# Mutating a nanobody at the surface of a bacterial phosphatase

The starting design was a nanobody of 118 residues that sat against a protein-tyrosine-phosphatase from Betaproteobacteria, touching it with all three CDR loops. Every structure and outcome described here came from a model's prediction, and none from an experiment.

Target sequence: MEKGKELKVCVVCTGNICRSPTGEAVLNKKAKQRGLQTLFSSSSAGTHAYHVGEMADTRSISAAENRGYDMTSIRAQKISETDFENFDIFLAMDFEHLKTLNKIKPASSSAEVLLFLEFSQKFSRQGVPDPYYGATDGFTTVLDMIEEGADTFLDQMYPARASM

Starting nanobody: QVQLVESGGGLVQAGGSLRLSCAASGSISSIFLTGWYRQAPGKERELVAAINLIISRTYYADSVKGRFTISRDNAKNTVYLQMNSLKPEDTAVYYCAAKVRYNLDTYWGQGTQVTVSS

Computed backbone of the complex, before any changes:
Amino acid sequence: MEKGKELKVCVVCTGNICRSPTGEAVLNKKAKQRGLQTLFSSSSAGTHAYHVGEMADTRSISAAENRGYDMTSIRAQKISETDFENFDIFLAMDFEHLKTLNKIKPASSSAEVLLFLEFSQKFSRQGVPDPYYGATDGFTTVLDMIEEGADTFLDQMYPARASM
Amino acid sequence: QVQLVESGGGLVQAGGSLRLSCAASGSISSIFLTGWYRQAPGKERELVAAINLIISRTYYADSVKGRFTISRDNAKNTVYLQMNSLKPEDTAVYYCAAKVRYNLDTYWGQGTQVTVSS
């Protein structure tokens, strides 16, 4: 077992009701499946306060439940400056979130800011699209991308624990 | 685009120590994972030790835990493998490797021979 403290990750999108709470739930479940529950945890937050205190979007909850992910206890919150002291890595769902996080990160913070899909070969150099206004079932597409991003992220952060 | 140069290999008696160095140059700002692999004759290349540069976390193969230590000098862009209590089964060519963030390309050094005599 590797030495080290728990890695704390914050997944970030705009409102913290669709993409980032899905990212939190998927990451935490996949980490648990890999035996990483004492070495890894994730939370999620939004760049804006539009939905603070609300549950995740019911369409996101339904898509996640169909694949065994529970998002029902997650409540929307807005990112704060103290989060840059408390988390080791921020995972931006798209390039606008990445830009915002880099702008607001204090110069004194050692936290890293990455795209959620940073290590994905399948979705190389892509953000996770916002499903909120989609005409098709974008929530399933988003979940596919989030599962890929979570697996590739955990593979690179825990190479001895990567699914072989 | 990334060059890795190993040094520090050689011949050593069992129980002895060696320190391997891997100096990185080129487009090094994107490197996030670096480490050491080894390949003995007739065997597949295996991971020995790695360090994740984003979170400063180290990983070791079970066969070397407690004997080998990986470390980094950020100012020199150099990664070290301190090898103590060496055994004949540690004999191999040791390769430095680095992964870069965006495309996950792996860059390899030329290898350095470590020979542990009984």

Residues are numbered sequentially along each chain, not by an antibody scheme. In CDR2, Ile54 lay against the target's Ile89 and Glu112, and Ile55 against its Leu7, Ile89 and Met157, while Asn52, Arg57 and Tyr59 hydrogen-bonded to the target backbone. Phe32 of CDR1 rested on target Phe119 and Gln156. In CDR3, Arg101 formed a salt bridge with target Glu118, and Leu104 met target Phe119 and Gln121.

Each step mutated the template, meaning the best design so far, which at first was this one.

## Ile55 to Thr and Leu104 to Ile

Mutating Ile55 to Thr and Leu104 to Ile made the nanobody far less likely to bind, by the model, and neither mutation was kept. The variant could not be placed reliably. Threonine may have been too small and polar for the target's hydrophobic Leu7, Ile89 and Met157, but isoleucine's different branching beside target Phe119 could also have mattered.

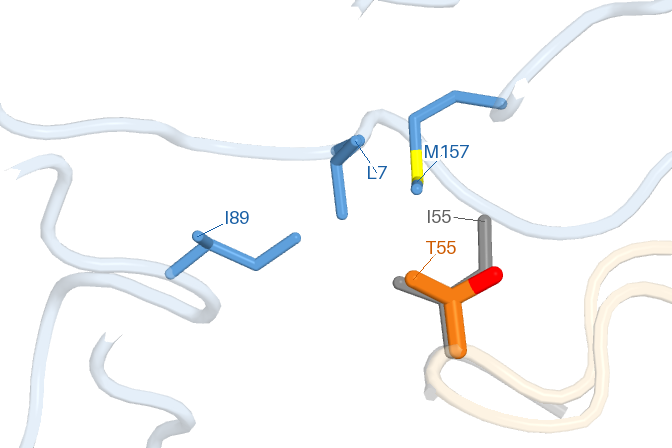
Ile55 to Thr, with the old side chain gray, the new one orange, and target Leu7, Ile89 and Met157 blue. Only one of the repeated predictions is pictured each time, with dashes for its possible hydrogen bonds; the text follows the consensus of the predictions, so the two can differ.

## Arg101 to Met

Computed binding went down with Arg101 to Met, so the template stood. Arginine had paired with target Glu118, and the mutant had no dependable binding position. Methionine is long but uncharged, which pointed to the missing salt bridge as the cause.

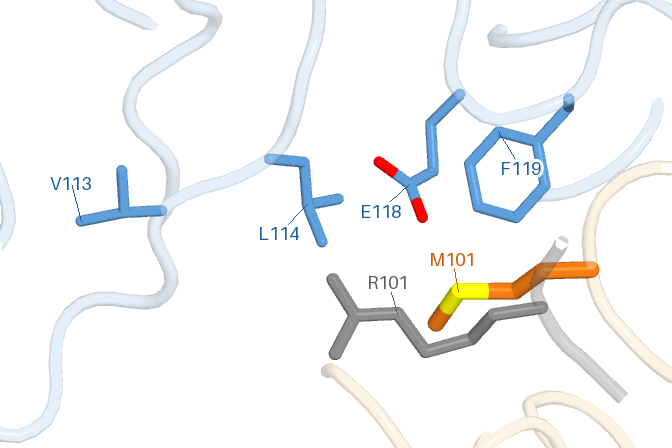
Arg101 to Met, with target Leu114, Glu118 and Phe119.

## Ile54 to Leu and Ser56 to Asn

Together, Ile54 to Leu and Ser56 to Asn were predicted to stabilize the complex, and both entered the template. Position 54 stayed against target Glu112 but traded target Ile89 for Leu114, and the binder's Tyr59 gained packing against target Met157. Position 56 made no lasting contact before or after. A better hydrophobic fit for leucine was plausible, though it was never tried alone.

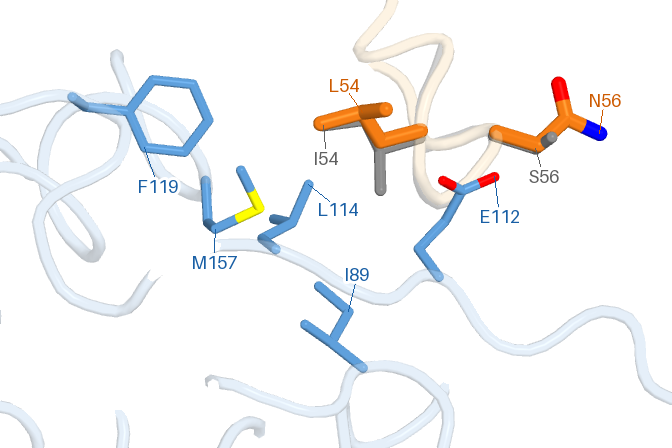
Ile54 to Leu and Ser56 to Asn, with target Ile89, Glu112 and Leu114.

## Asn52 to Met and Leu54 to Arg

The pairing of Asn52 to Met with Leu54 to Arg was predicted to be harmful and was dropped. Met52 touched target Met157, as asparagine had. Arg54 left target Leu114, met Ser110 and formed a salt bridge with Glu112, but also approached the target's positive Lys105.

The whole nanobody shifted. CDR3 gained contacts, while Phe32, Ile55 and Arg57 lost theirs with target Gln156, Leu7 and Lys5, respectively. The new interactions apparently did not make up for the old.

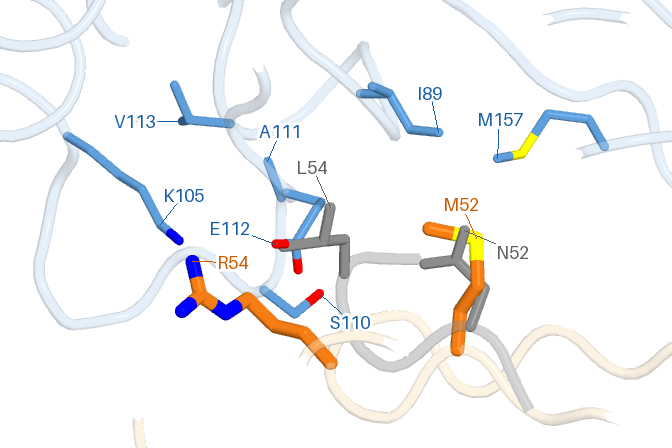
Leu54 to Arg and Asn52 to Met, with the old binder laid onto the new pose near target Lys105, Glu112 and Met157.

## Arg57 to Tyr

With Arg57 to Tyr, the design was less likely to bind, by the model, and arginine stayed. A hydrogen bond to the backbone of target Lys5 gave way to contact with target Met1. Elsewhere, Tyr59 traded packing on target Met157 for Ala160, and Arg101 gained a salt bridge to target Glu112. The ring seemed a poor substitute for arginine's flexible, hydrogen-bonding reach.

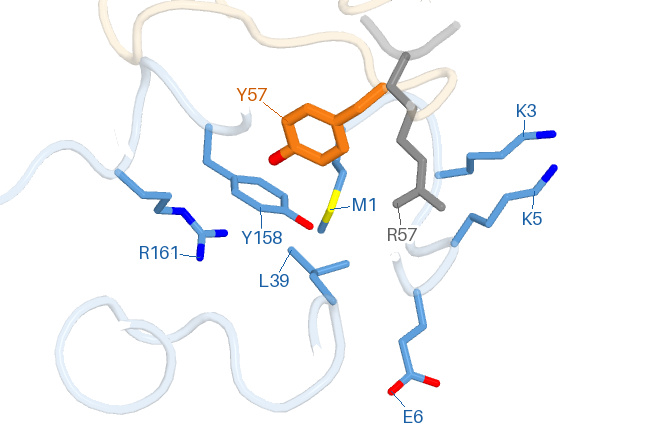
Arg57 to Tyr, with target Met1, Lys5 and Tyr158.

## Tyr59 to Lys

Tyr59 to Lys sent computed binding sharply up and joined the template. Tyrosine had lain along target Met157, Tyr158 and Pro159, bonding to the backbone of Met157. Lysine engaged the target's C-terminal tail further along, hydrogen-bonding to the backbone of Ala160, Arg161 and Ser163.

The binder's framework residue Leu47 now met target Ala162, Ser163 and Met164, although Arg57 lost its bond to target Lys5. Lysine's ammonium group can donate to several carbonyls at once, and it probably gathered the tail against the nanobody.

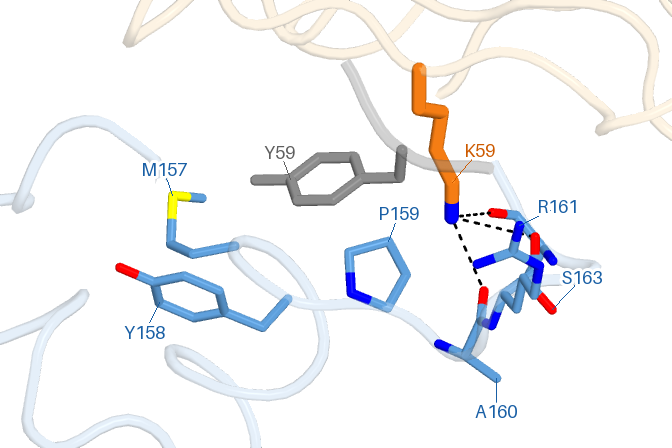
Tyr59 to Lys, with target Met157, Ala160, Arg161 and Ser163.

## Leu54 to Lys

Leu54 to Lys was predicted to destabilize the complex severely, so leucine remained. It had rested against target Glu112 and Leu114, whereas the lysine variant found no convincing placement. As the earlier arginine had suggested, this spot seemed to need hydrophobic packing more than a positive partner for the glutamate.

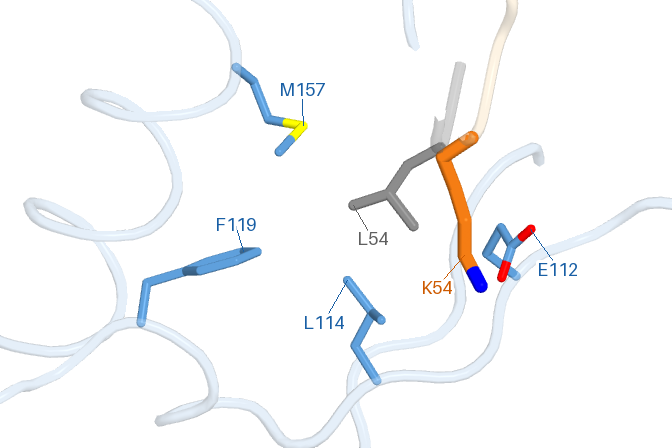
Leu54 to Lys, laid onto the earlier design's pose beside target Glu112 and Leu114.

## Leu33 to Ile and Thr34 to Ala

In CDR1, Leu33 to Ile and Thr34 to Ala were predicted to be helpful, and both were carried forward. Before and after, position 33 lay against target Met164 and position 34 only grazed it.

The differences appeared elsewhere. The binder's Lys99 exchanged contact with target Met164 for a hydrogen bond to Gln156, and Arg57 reached target Met1. Target Arg161 lost its backbone bond with the binder's Lys59, but also its closeness to the binder's like-charged Lys65. The effect was perhaps indirect, and could not be assigned to either mutation.

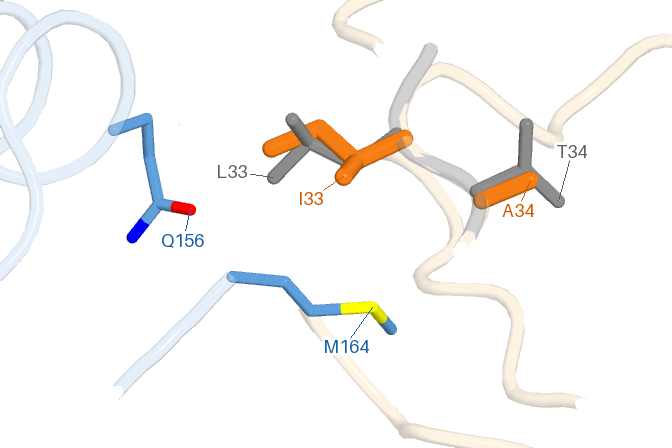
Leu33 to Ile and Thr34 to Ala, with target Gln156 and Met164.

## Ala97 to Thr and Arg101 to Tyr

After Ala97 to Thr and Arg101 to Tyr, computed binding fell steeply, and the template was unchanged. The model settled on no clear arrangement. Tyrosine could not reproduce the salt bridge to target Glu118, echoing the methionine result, and threonine may have crowded target Met164, which alanine had touched.

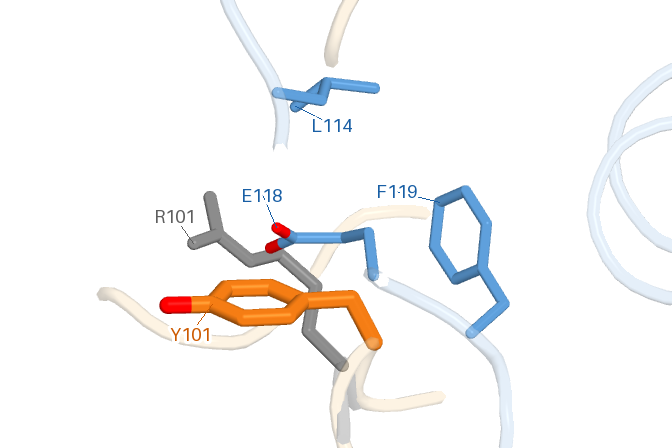
Arg101 to Tyr, laid onto the earlier design's pose near target Glu118 and Phe119.

## Asn52 to Ile and Lys99 to Ser

Asn52 to Ile with Lys99 to Ser left the nanobody much less likely to bind, by the model, and was set aside. Asn52 had only brushed target Gln156 and Met157, while Lys99 had hydrogen-bonded to that glutamine. The variant's placement was uncertain. Serine was probably too short to keep the bond, though the branched isoleucine might also have disturbed CDR2.

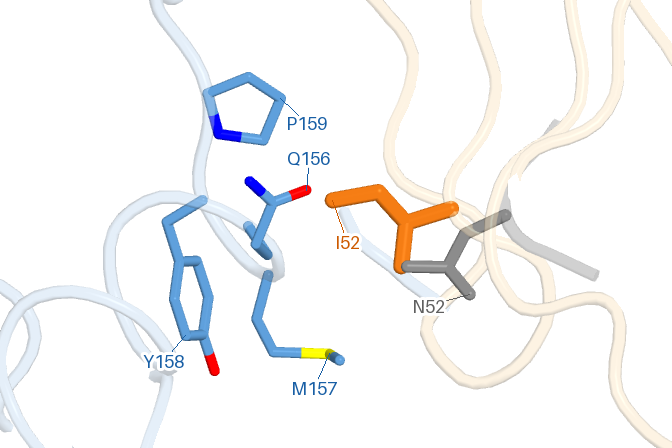
Asn52 to Ile, with target Gln156, Met157, Tyr158 and Pro159.

## Ile28 to Val and Tyr102 to Val

Ile28 to Val and Tyr102 to Val raised computed binding and gave a new template. Position 28 had no persistent target contact in either form. Tyr102 had skimmed the target loop from Glu118 to Arg125, and valine still lightly touched its Gln121, Ser124 and Arg125. The binder's Lys59 regained its backbone bond to target Arg161, but contacts at the mutated sites did not explain the gain.

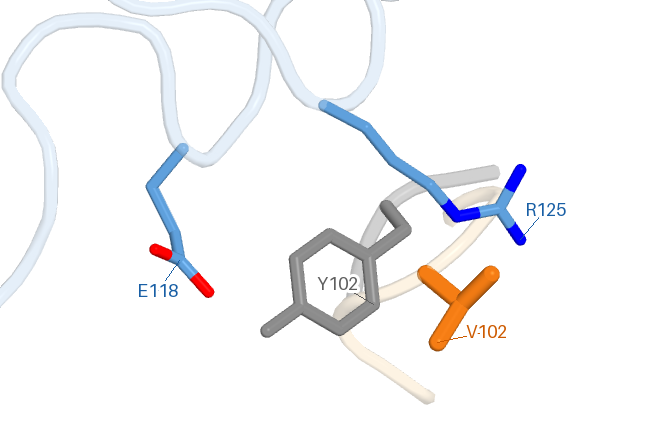
Tyr102 to Val, with target Glu118 and Arg125.

## Leu104 to Ala

Leu104 to Ala was predicted to destabilize the complex and was not adopted. In this template leucine leaned on target Gln156, which alanine could scarcely reach. Lost packing was the likely cost, despite a new contact between the binder's Lys99 and target Met164.

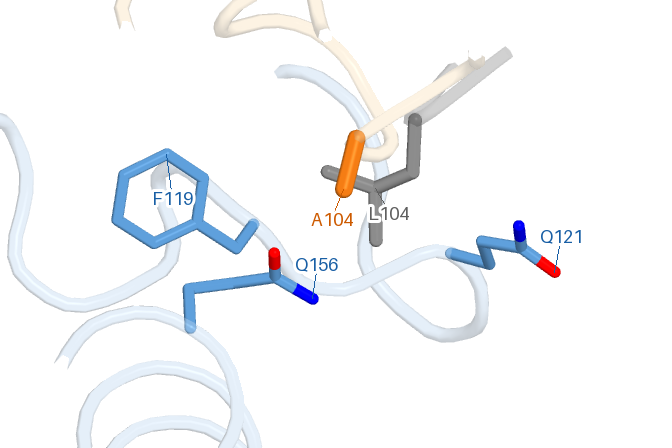
Leu104 to Ala, with target Phe119, Gln121 and Gln156.

## Phe32 to Ile and Leu104 to Tyr

The step combining Phe32 to Ile and Leu104 to Tyr was predicted to be very harmful, and the template held. Both original residues had met target Gln156, with Phe32 also against target Phe119, and the variant gave no trustworthy pose. Removing one aromatic ring may have left a gap, adding the other may have caused crowding, or both.

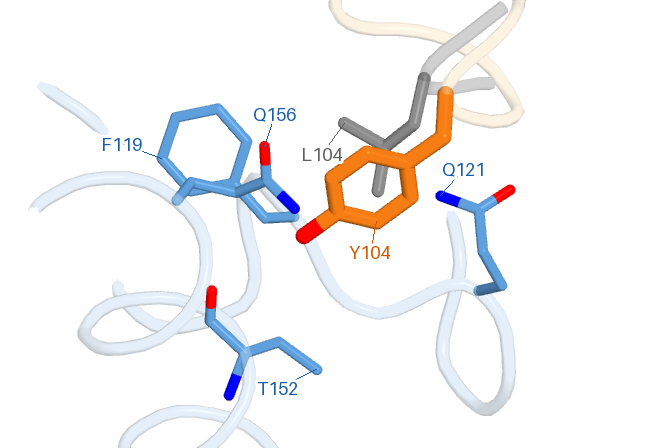
Leu104 to Tyr, laid onto the earlier design's pose among target Phe119, Gln121, Thr152 and Gln156.

## Thr58 to Pro

Thr58 to Pro was predicted to be harmless but no real help, so threonine stayed. It had made only glancing contact with target Met1 and Glu2, and proline made none consistently. The interface apparently depended little on this side chain.

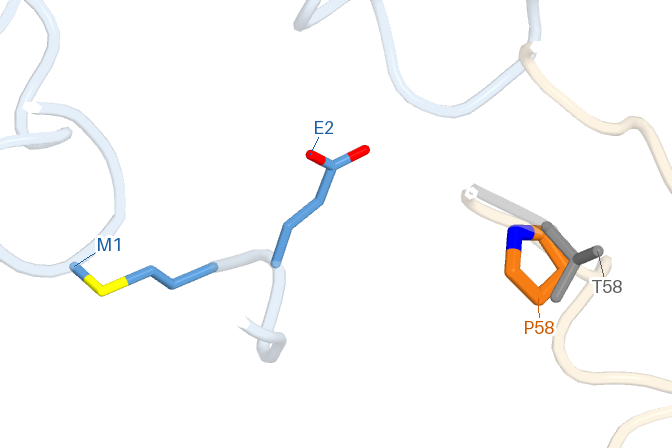
Thr58 to Pro, with target Met1 and Glu2.

## Arg57 to Gly

Arg57 to Gly drove computed binding far down and was discarded. By now arginine bonded to the backbone of target Met157 and lay against Tyr158, and without it the model could not position the nanobody with confidence. Glycine removed the side chain and may also have loosened CDR2.

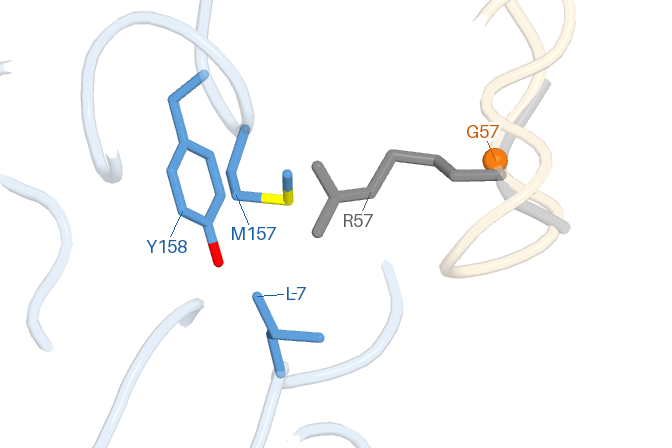
Arg57 to Gly, with target Leu7, Met157 and Tyr158.

## The resulting design

The best design overall carried Ile28 to Val, Leu33 to Ile, Thr34 to Ala, Ile54 to Leu, Ser56 to Asn, Tyr59 to Lys and Tyr102 to Val. It was far more likely to bind than the start, by the model, and its interface was predicted with confidence.

Final nanobody: QVQLVESGGGLVQAGGSLRLSCAASGSVSSIFIAGWYRQAPGKERELVAAINLLINRTKYADSVKGRFTISRDNAKNTVYLQMNSLKPEDTAVYYCAAKVRVNLDTYWGQGTQVTVSS

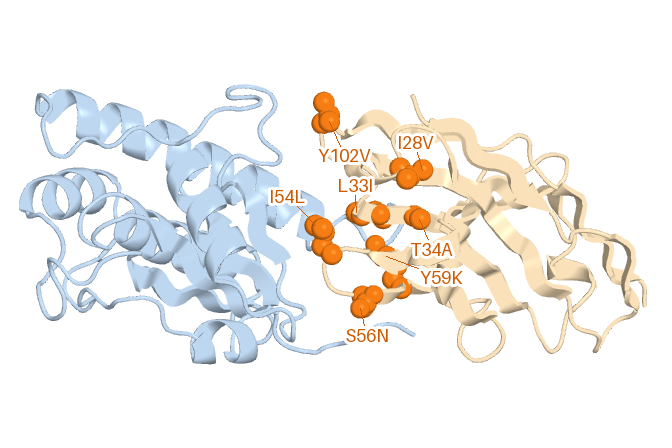
The final complex, with the target pale blue, the binder pale orange and the side chains that differ from the start as orange spheres.

## What this target wanted from a binder

The predictions favored a grip on the target's C-terminal tail. Lysine at binder position 59 bonded to its backbone, while the binder's Ile33, Tyr37, Leu47, Ala50 and Ala97 surrounded target Met164. The binder's Asp62 paired with target Arg161, and its Lys99 bonded to target Gln156 and the Met164 backbone.

They also favored hydrophobic side chains on the body of the target: Leu54 against Leu114, Ile55 against Leu7 and Ile89, Phe32 against Phe119, and Leu104 against Gln156. Arginine was preferred at binder position 57 for backbone hydrogen bonding, and at 101 for the salt bridge to target Glu118. Positions 32, 55, 97 and 99 were mutated only alongside others, so their individual roles were less certain.

The changes to avoid, by the model, were a positive charge at position 54, a neutral replacement for either arginine, and a side chain as small as alanine at 104. There was more freedom at positions 28, 56, 58 and 102, which had little or no contact with the target.